Nanobody changes at an arginine-rich site on a DUF2325 protein

An arginine on a loop is the most distinctive residue of this site on a DUF2325 domain-containing protein from Blautia. The rest of the site is mostly helical, with more arginines in one part and alanines, polar residues and acids in another.

Target sequence: MSIVIIIGGNERMVTRYENLCENYGCKAKVFVKEHGSIKKKMGCPDLLLMFTNTVSHKMVMNASQEAKRNKIPIVRIHRASTAALQSVLEDIKGGVIHA

Starting binder, a nanobody (VHH): QVQLQESGGGLVQPGGSLRLSCAASGSTISDYDVGWYRQPPGKQREWVATIESDGGTHYADSVKGRFAISRDNAKNTVYLQMNDLKPEDTAVYYCNAENPDEESWGQGTQVTVSS

The two are predicted to dock like this:
Amino acid sequence: MSIVIIIGGNERMVTRYENLCENYGCKAKVFVKEHGSIKKKMGCPDLLLMFTNTVSHKMVMNASQEAKRNKIPIVRIHRASTAALQSVLEDIKGGVIHA
Amino acid sequence: QVQLQESGGGLVQPGGSLRLSCAASGSTISDYDVGWYRQPPGKQREWVATIESDGGTHYADSVKGRFAISRDNAKNTVYLQMNDLKPEDTAVYYCNAENPDEESWGQGTQVTVSS
């Protein structure tokens, strides 16, 4: 089972993000708001996914730096929608991930 | 609460076209991300296409280039134009409207593509 870190999104939609990832055989760890070090909470996921329109520039930079250090693929999604997440998961299912 | 009613399903031969409609009532459709899902016989429901409230569109790989999703705000309706239909497109098609506060489903419309 693949582990996906999700940064951002809407807090009321966390369960929907989790369920969607589960349908694709992925376990999601969702961090809508960052109040601590993302480095400590990231672990070793298979993918970092960011909803960039819902996150601070600081969150994006911190998560990106840590993912690059550990060679974790990063996907950026402009809008925090289940459709955008769905589209990314379709690409992963097909074995195509762009860092 | 938004209520959704699908229409436009039917029987069509391979290569044919159908246009599905998802008419909304009780709320303005453009306040939602609206998606089409389908459930093939004996299979799990799968995502087809979505039009976001801001107009962005997304498609499953299996339908890209053949299906087009659109919205008519004056009619409070979302459409799915399905072209070059194949037997594997046979399913019950469901409309879904979603925002952070709520999610609503239509009752479904049957599409059958049969040679």
């Amino acid at each position: 089972m693949s582990i996906v870190i999700i940064i951002g999104g809407n807090e009321r939609m966390v369960t929907r993000y989790e369920n969607l990832c589960e349908n694709y055989g992925c376990k999601a760890k969702v961090f809508v708001k960052e109040h601590g070090s993302i480095k400590k909470k990231m672990g070793c996921p298979d993918l970092l996914l960011m909803f960039t329109n819902t996150v601070s520039h600081k969150m994006v930079m911190n998560a990106s730096q840590e993912a690059k250090r550990n060679k974790i693929p990063i996907v950026r999604i402009h809008r925090a929608s289940t459709a955008a997440l769905q589209s990314v998961l379709e690409d992963i299912k097909g074995g195509v991930i762009h860092a | 609460q938004v209520q959704l009613q699908e229409s436009g399903g039917g029987l069509v031969q391979p290569g044919g076209s159908l246009r599905l409609s998802c008419a909304a009532s009780g709320s303005t459709i453009s306040d939602y991300d609206v998606g089409w899902y389908r459930q093939p016989p004996g299979k799990q429901r799968e995502w087809v296409a979505t039009i976001e409230s801001d107009g962005g569109t997304h498609y499953a790989d299996s339908v890209k280039g053949r299906f087009a999703i659109s919205r008519d705000n004056a009619k409070n309706t979302v459409y799915l134009q399905m072209n070059d239909l194949k037997p594997e497109d046979t399913a019950v098609y469901y409309c879904n409207a979603e925002n952070p506060d709520e999610e609503s489903w239509g009752q479904g419309t049957q599409v059958t593509v049969s040679s």

All structures and outcomes here are computed, and none has been measured in a laboratory. Residues are numbered sequentially along each chain, not by an antibody scheme.

In the starting model, target Arg79 forms salt bridges with the binder's Asp33 in CDR1 and Glu52 and Asp54 in CDR2. The binder's CDR3 loop meets target Asn10, Arg12, Met13, Arg16 and Thr82, while its Trp47, Thr50 and His58 lie along the target helix that carries Ala83 and Ser87. Each design is made from the best one so far, called the incumbent, and compared with it.

1. What happens when CDR3 receives N99E and P100Y? The design comes out far behind in the prediction. Binder Asn99 and Pro100 make backbone hydrogen bonds to target Arg16, and the proline rests against target Asn10 and Met13. The variant has no reliable placement on the target. Losing proline's rigidity may disturb the loop, though either change could be responsible.

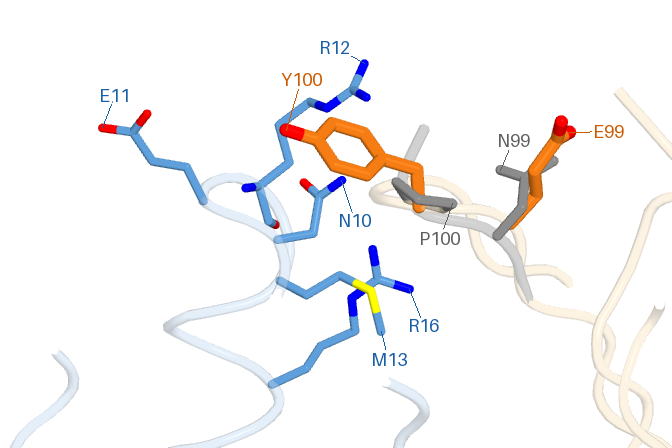
N99E and P100Y are overlaid on the earlier pose, with old side chains gray, new ones orange, and target Asn10, Glu11, Arg12, Met13 and Arg16 blue. The close-ups each come from a single predicted structure, whose polar contacts are dashed; the discussion ignores those that don't recur across predictions.

2. How do H58Y in CDR2 and D101Y in CDR3 fare? Together they are expected to help, and this design becomes the incumbent. Binder Tyr58 keeps histidine's contacts with target Ala83 and Ala84 and also reaches Ser87. Binder Tyr101 trades a salt bridge with target Arg12 for packing against it, joined by its neighbor Pro100. Meanwhile, binder Asp54 loses its salt bridge to target Arg79. Broader packing plausibly outweighs the lost charge pairs, but neither tyrosine can be credited alone.

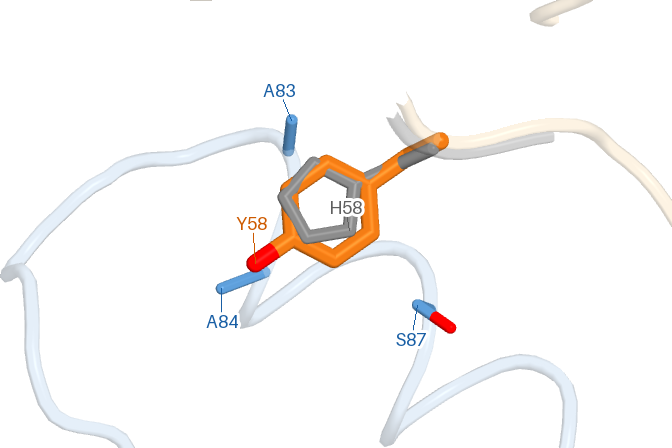
H58Y is shown beside target Ala83, Ala84 and Ser87.

3. What follows from T50H and Y58F, both in CDR2? The prediction puts this pair far behind. In the incumbent, Thr50 and Tyr58 both touch target Ala83, whereas the variant cannot be positioned with confidence. Histidine may be too bulky for threonine's place against the helix, and the missing tyrosine hydroxyl could also matter.

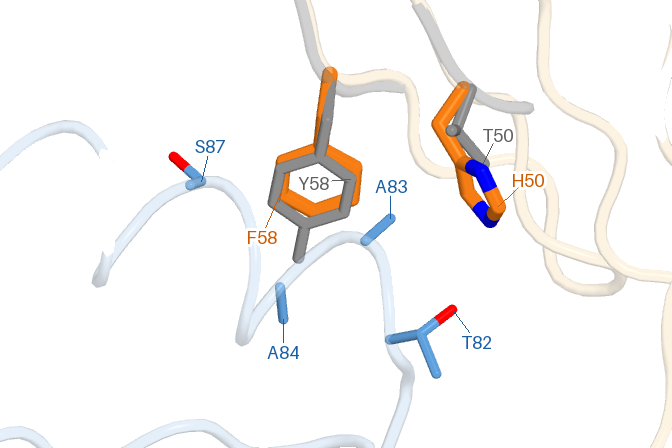
T50H and Y58F are overlaid on the earlier pose near target Thr82, Ala83, Ala84 and Ser87.

4. Do Y58R and Y101A help or hurt? They are expected to hurt badly. The binder gives up the ring covering target Ala83, Ala84 and Ser87 along with the ring against target Arg12, and no dependable arrangement emerges. Alanine offers little packing surface, and arginine adds positive charge near an already positive site, so both may contribute.

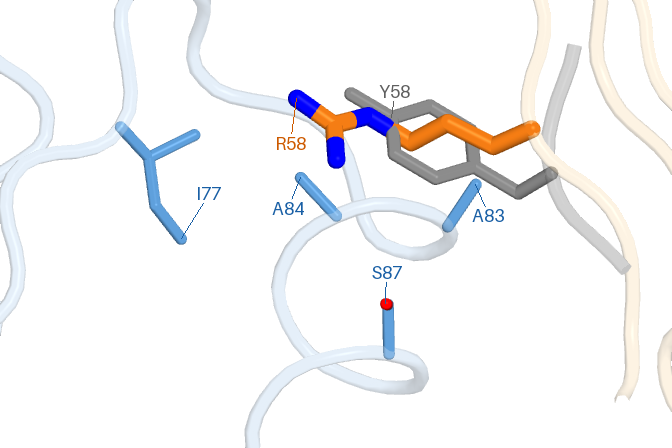
Y58R appears with target Ile77, Ala83, Ala84 and Ser87.

5. What does E52G in CDR2 do on its own? It leaves the design far behind in the prediction. Binder Glu52 forms a salt bridge with target Arg79 and a hydrogen bond with target Ser81. Glycine has no side chain to do either, and the modelled complex becomes uncertain. The loss belongs to this one change, probably through those missing bonds and perhaps through a looser loop.

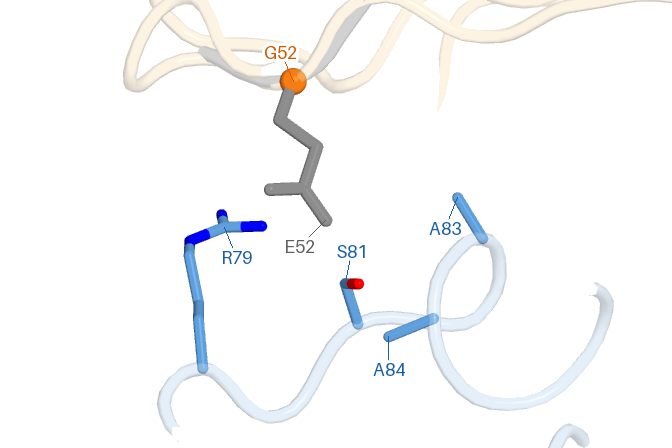
E52G is set on the earlier pose beside target Arg79, Ser81, Ala83 and Ala84.

6. Where does a design with S53K in CDR2 and Y101L in CDR3 land? It comes out behind the incumbent in the prediction. Binder Ser53 hydrogen-bonds to target Arg79, while lysine instead brings a positive charge close to that arginine. Binder Leu101 still lies against target Arg12, as the tyrosine does. Repulsion is a plausible cause, although leucine may also be a poorer partner for arginine's flat guanidinium group.

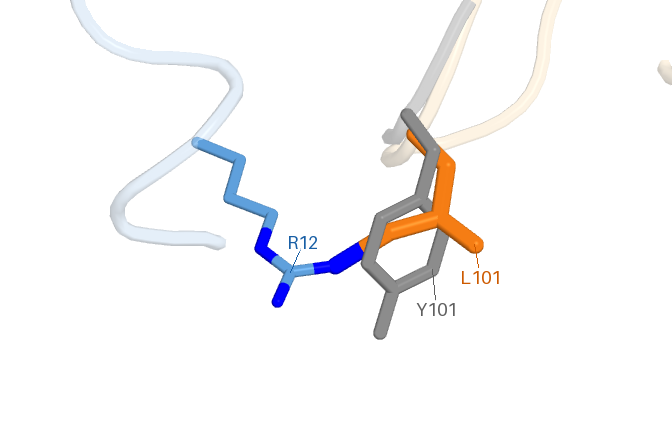
Y101L is shown next to target Arg12.

7. What is the effect of E52L with Y58S? These CDR2 changes are expected to hurt severely. Leucine cannot reproduce the polar bonds from binder Glu52 to target Arg79 and Ser81, and serine is too small to cover the target helix as tyrosine does. The variant's position is unresolved. The result agrees with design 5, though here the lost ring may share the blame.

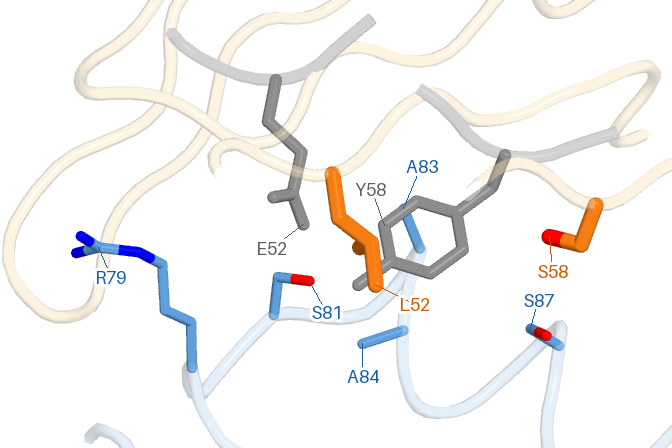
E52L and Y58S appear with target Arg79, Ser81, Ala83, Ala84 and Ser87.

8. How does the binder respond to S53V in CDR2 and E98Y in CDR3? It falls far behind in the prediction. Binder Glu98 makes a salt bridge with target Arg16 and both touches and hydrogen-bonds to target Thr82. Tyrosine removes that charge and adds bulk, while valine removes the hydroxyl of binder Ser53 near target Arg79. With no trustworthy model of the new contacts, the loss of polar pairing is only a likely explanation.

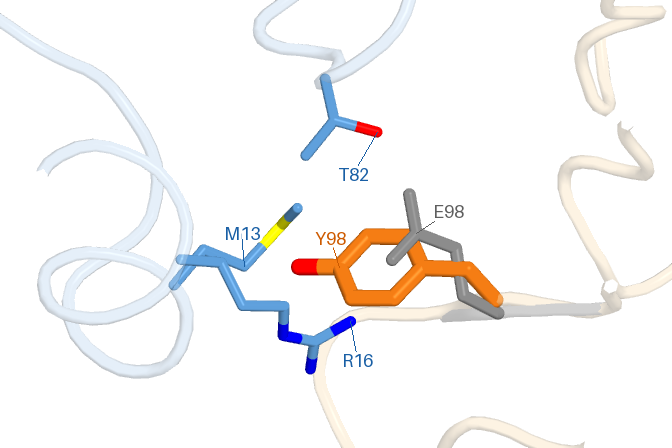
E98Y is overlaid on the earlier pose with target Met13, Arg16 and Thr82.

9. What about S53W and E98R at the same positions? A large loss of binding is predicted. The variant finds no convincing fit, but in the incumbent's arrangement binder Arg98 would face target Arg16, turning attraction into repulsion. Tryptophan might also crowd the spot where binder Ser53 bonds to target Arg79.

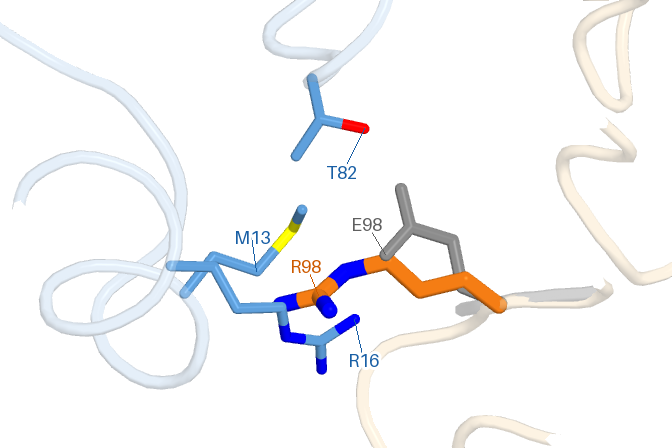
E98R is placed on the earlier pose among target Met13, Arg16 and Thr82.

10. Does D54P in CDR2 help or hurt? The design comes out ahead in the prediction and becomes the incumbent. Binder Asp54 has only grazed target Arg79 since design 2, and proline now packs against it. Binder Ser53 loses its hydrogen bond to that arginine, while Asp61 in the binder's framework gains a backbone hydrogen bond to target Glu90. An acid that no longer forms a salt bridge seems dispensable, and proline may also steady the turn.

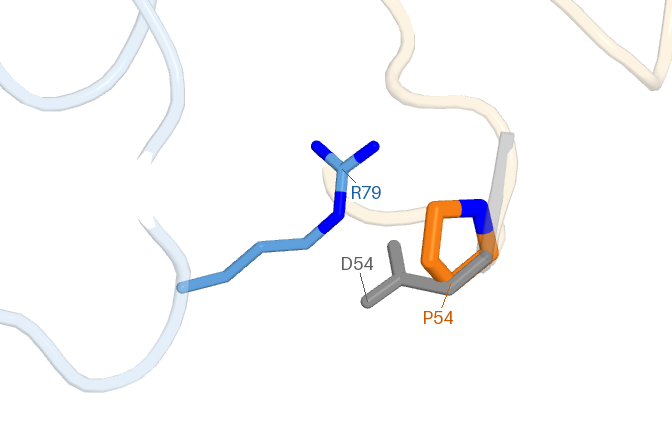
D54P is shown beside target Arg79.

11. What comes of Y58W in CDR2 and E103L in CDR3? The pair is expected to help, and both changes carry forward. Binder Trp58 covers target Ala83, Ala84 and Ser87 as tyrosine does, and binder position 103 only brushes target Arg16 before and after. Elsewhere, binder Glu98 gains packing against target Met13 and Arg16. The larger ring may cover the helix better, or CDR3 may settle more closely, but the contributions cannot be separated.

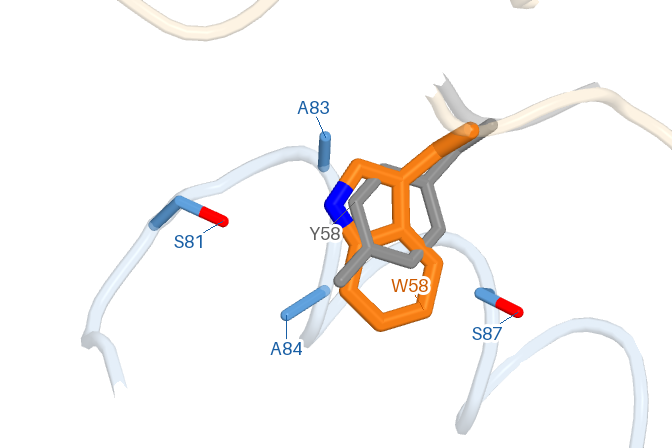
Y58W appears against target Ser81, Ala83, Ala84 and Ser87.

12. How do D33S in CDR1 and E98N in CDR3 compare with the incumbent? They put the design far behind in the prediction. Binder Asp33 pairs with target Arg79, and binder Glu98 with target Arg16. Both replacements are polar but neutral, and the complex is no longer modelled reliably. This suggests that polarity cannot stand in for charge at one or both positions.

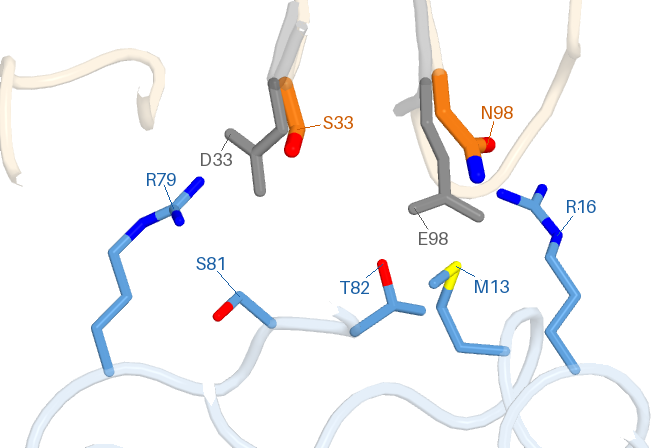
D33S and E98N are overlaid on the earlier pose with target Met13, Arg16, Arg79, Ser81 and Thr82.

13. What happens with E52Q and W58Y in CDR2? The combination is expected to hurt greatly. Binder Gln52 keeps the hydrogen bond to target Ser81 but loses the salt bridge and packing with target Arg79. Binder Pro54 also leaves that arginine, although binder Ser53 gains a backbone hydrogen bond to it, and binder Asp61 loses its bond to target Glu90. Binder Tyr58 touches the same residues as tryptophan and serves well in earlier incumbents, so the missing charge is the likelier main cause.

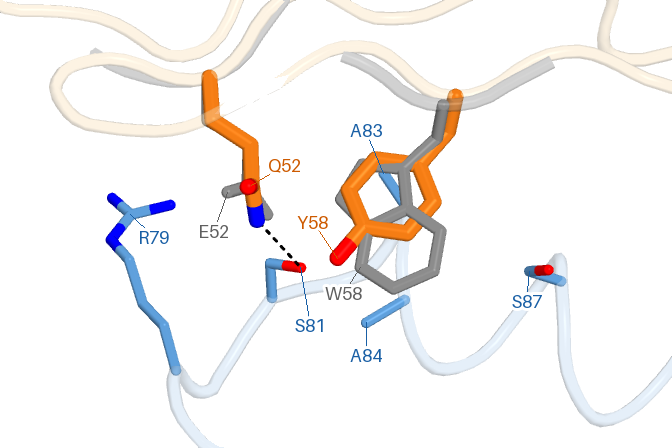
E52Q and W58Y are shown with target Arg79, Ser81, Ala83, Ala84 and Ser87.

14. Where do W58H in CDR2 and E102T in CDR3 leave the design? The prediction places it behind. Binder His58 still touches target Ala83 and Ala84 but hydrogen-bonds to Ser87 instead of packing against it. Binder position 102 stays at the fringe of target Arg16, and binder Glu98 loses contact with target Met13. The smaller ring may cover the helix less well, though removing an acid could also count.

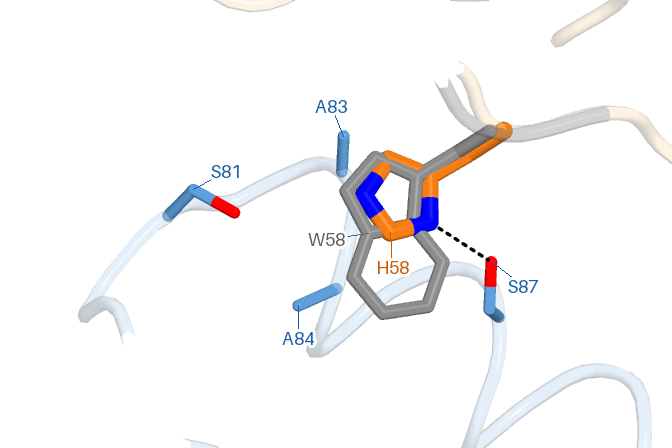
W58H appears beside target Ser81, Ala83, Ala84 and Ser87.

15. What if W58H is paired with E98D in CDR3? This design comes out far behind in the prediction. Its contacts are too uncertain to read, unlike those of design 14, which also has His58. Suspicion therefore falls on the aspartate, which keeps the charge of binder Glu98 but is one carbon shorter and may not reach both target Arg16 and Thr82.

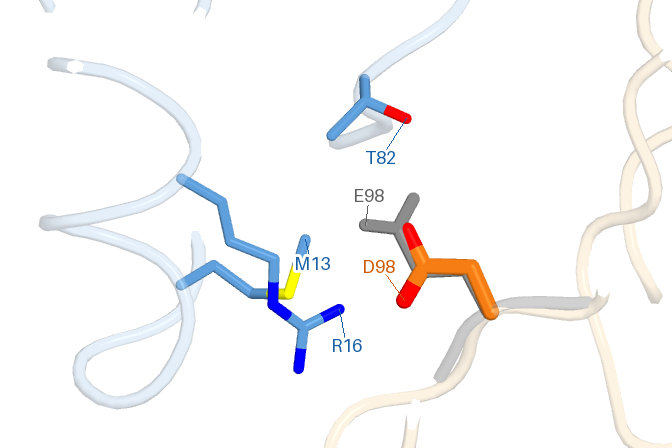
E98D is set on the earlier pose near target Met13, Arg16 and Thr82.

16. How do S53E in CDR2 and L103P in CDR3 fare? They are expected to hurt substantially, so the incumbent stays. Binder Ser53 and Leu103 have only marginal contact with target Arg79 and Arg16, respectively, and the variant has no clear placement, so contacts do not explain the result. Proline may distort the base of CDR3, or another acid may crowd those already around target Arg79.

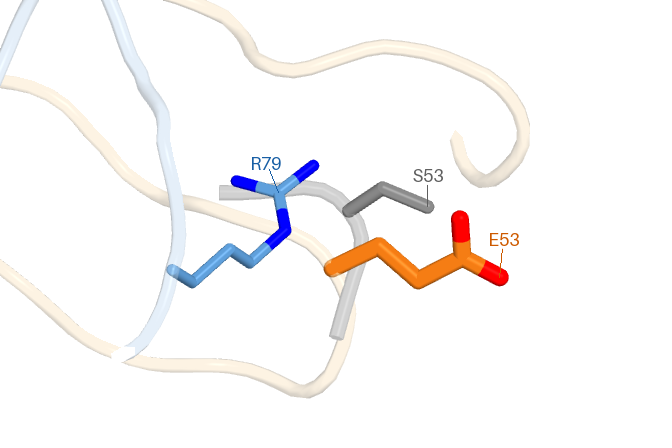
S53E is overlaid on the earlier pose next to target Arg79.

The best overall is design 11, which differs from the start by D54P, H58W, D101Y and E103L. It comes out far ahead of the starting nanobody in the prediction, with a confidently modelled interface.

Final sequence: QVQLQESGGGLVQPGGSLRLSCAASGSTISDYDVGWYRQPPGKQREWVATIESPGGTWYADSVKGRFAISRDNAKNTVYLQMNDLKPEDTAVYYCNAENPYELSWGQGTQVTVSS

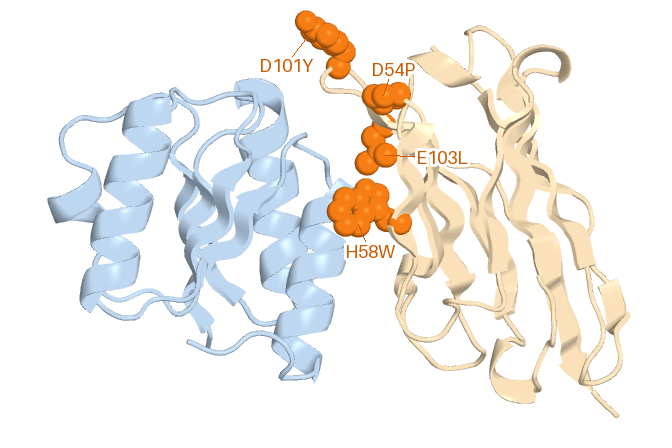
The whole final complex is shown with the target pale blue, the binder pale orange, and side chains that differ from the start as orange spheres.

The predictions favor a binder that meets this target's arginines with well-placed acids. Binder Glu52, facing target Arg79 and Ser81, has the most direct support. Binder Glu98 appears to need both its charge and its length to engage target Arg16 and Thr82, although it is only ever changed alongside another residue. The same caution applies to keeping binder Asp33 against target Arg79.

Around those acids, the predictions favor rings that pack: on the binder, a large aromatic at 58 over target Ala83, Ala84 and Ser87, proline at 54 against target Arg79, and tyrosine at 101 against target Arg12. The best design also retains its own Trp47 and Thr50 along the target helix, and its Asn99 and Pro100 backbone bonds to target Arg16. The predictions disfavor designs that neutralize or shorten the salt-bridging glutamates, add positive charge near the target's arginines, shrink binder residue 58, or move proline into or out of the CDR3 positions tried.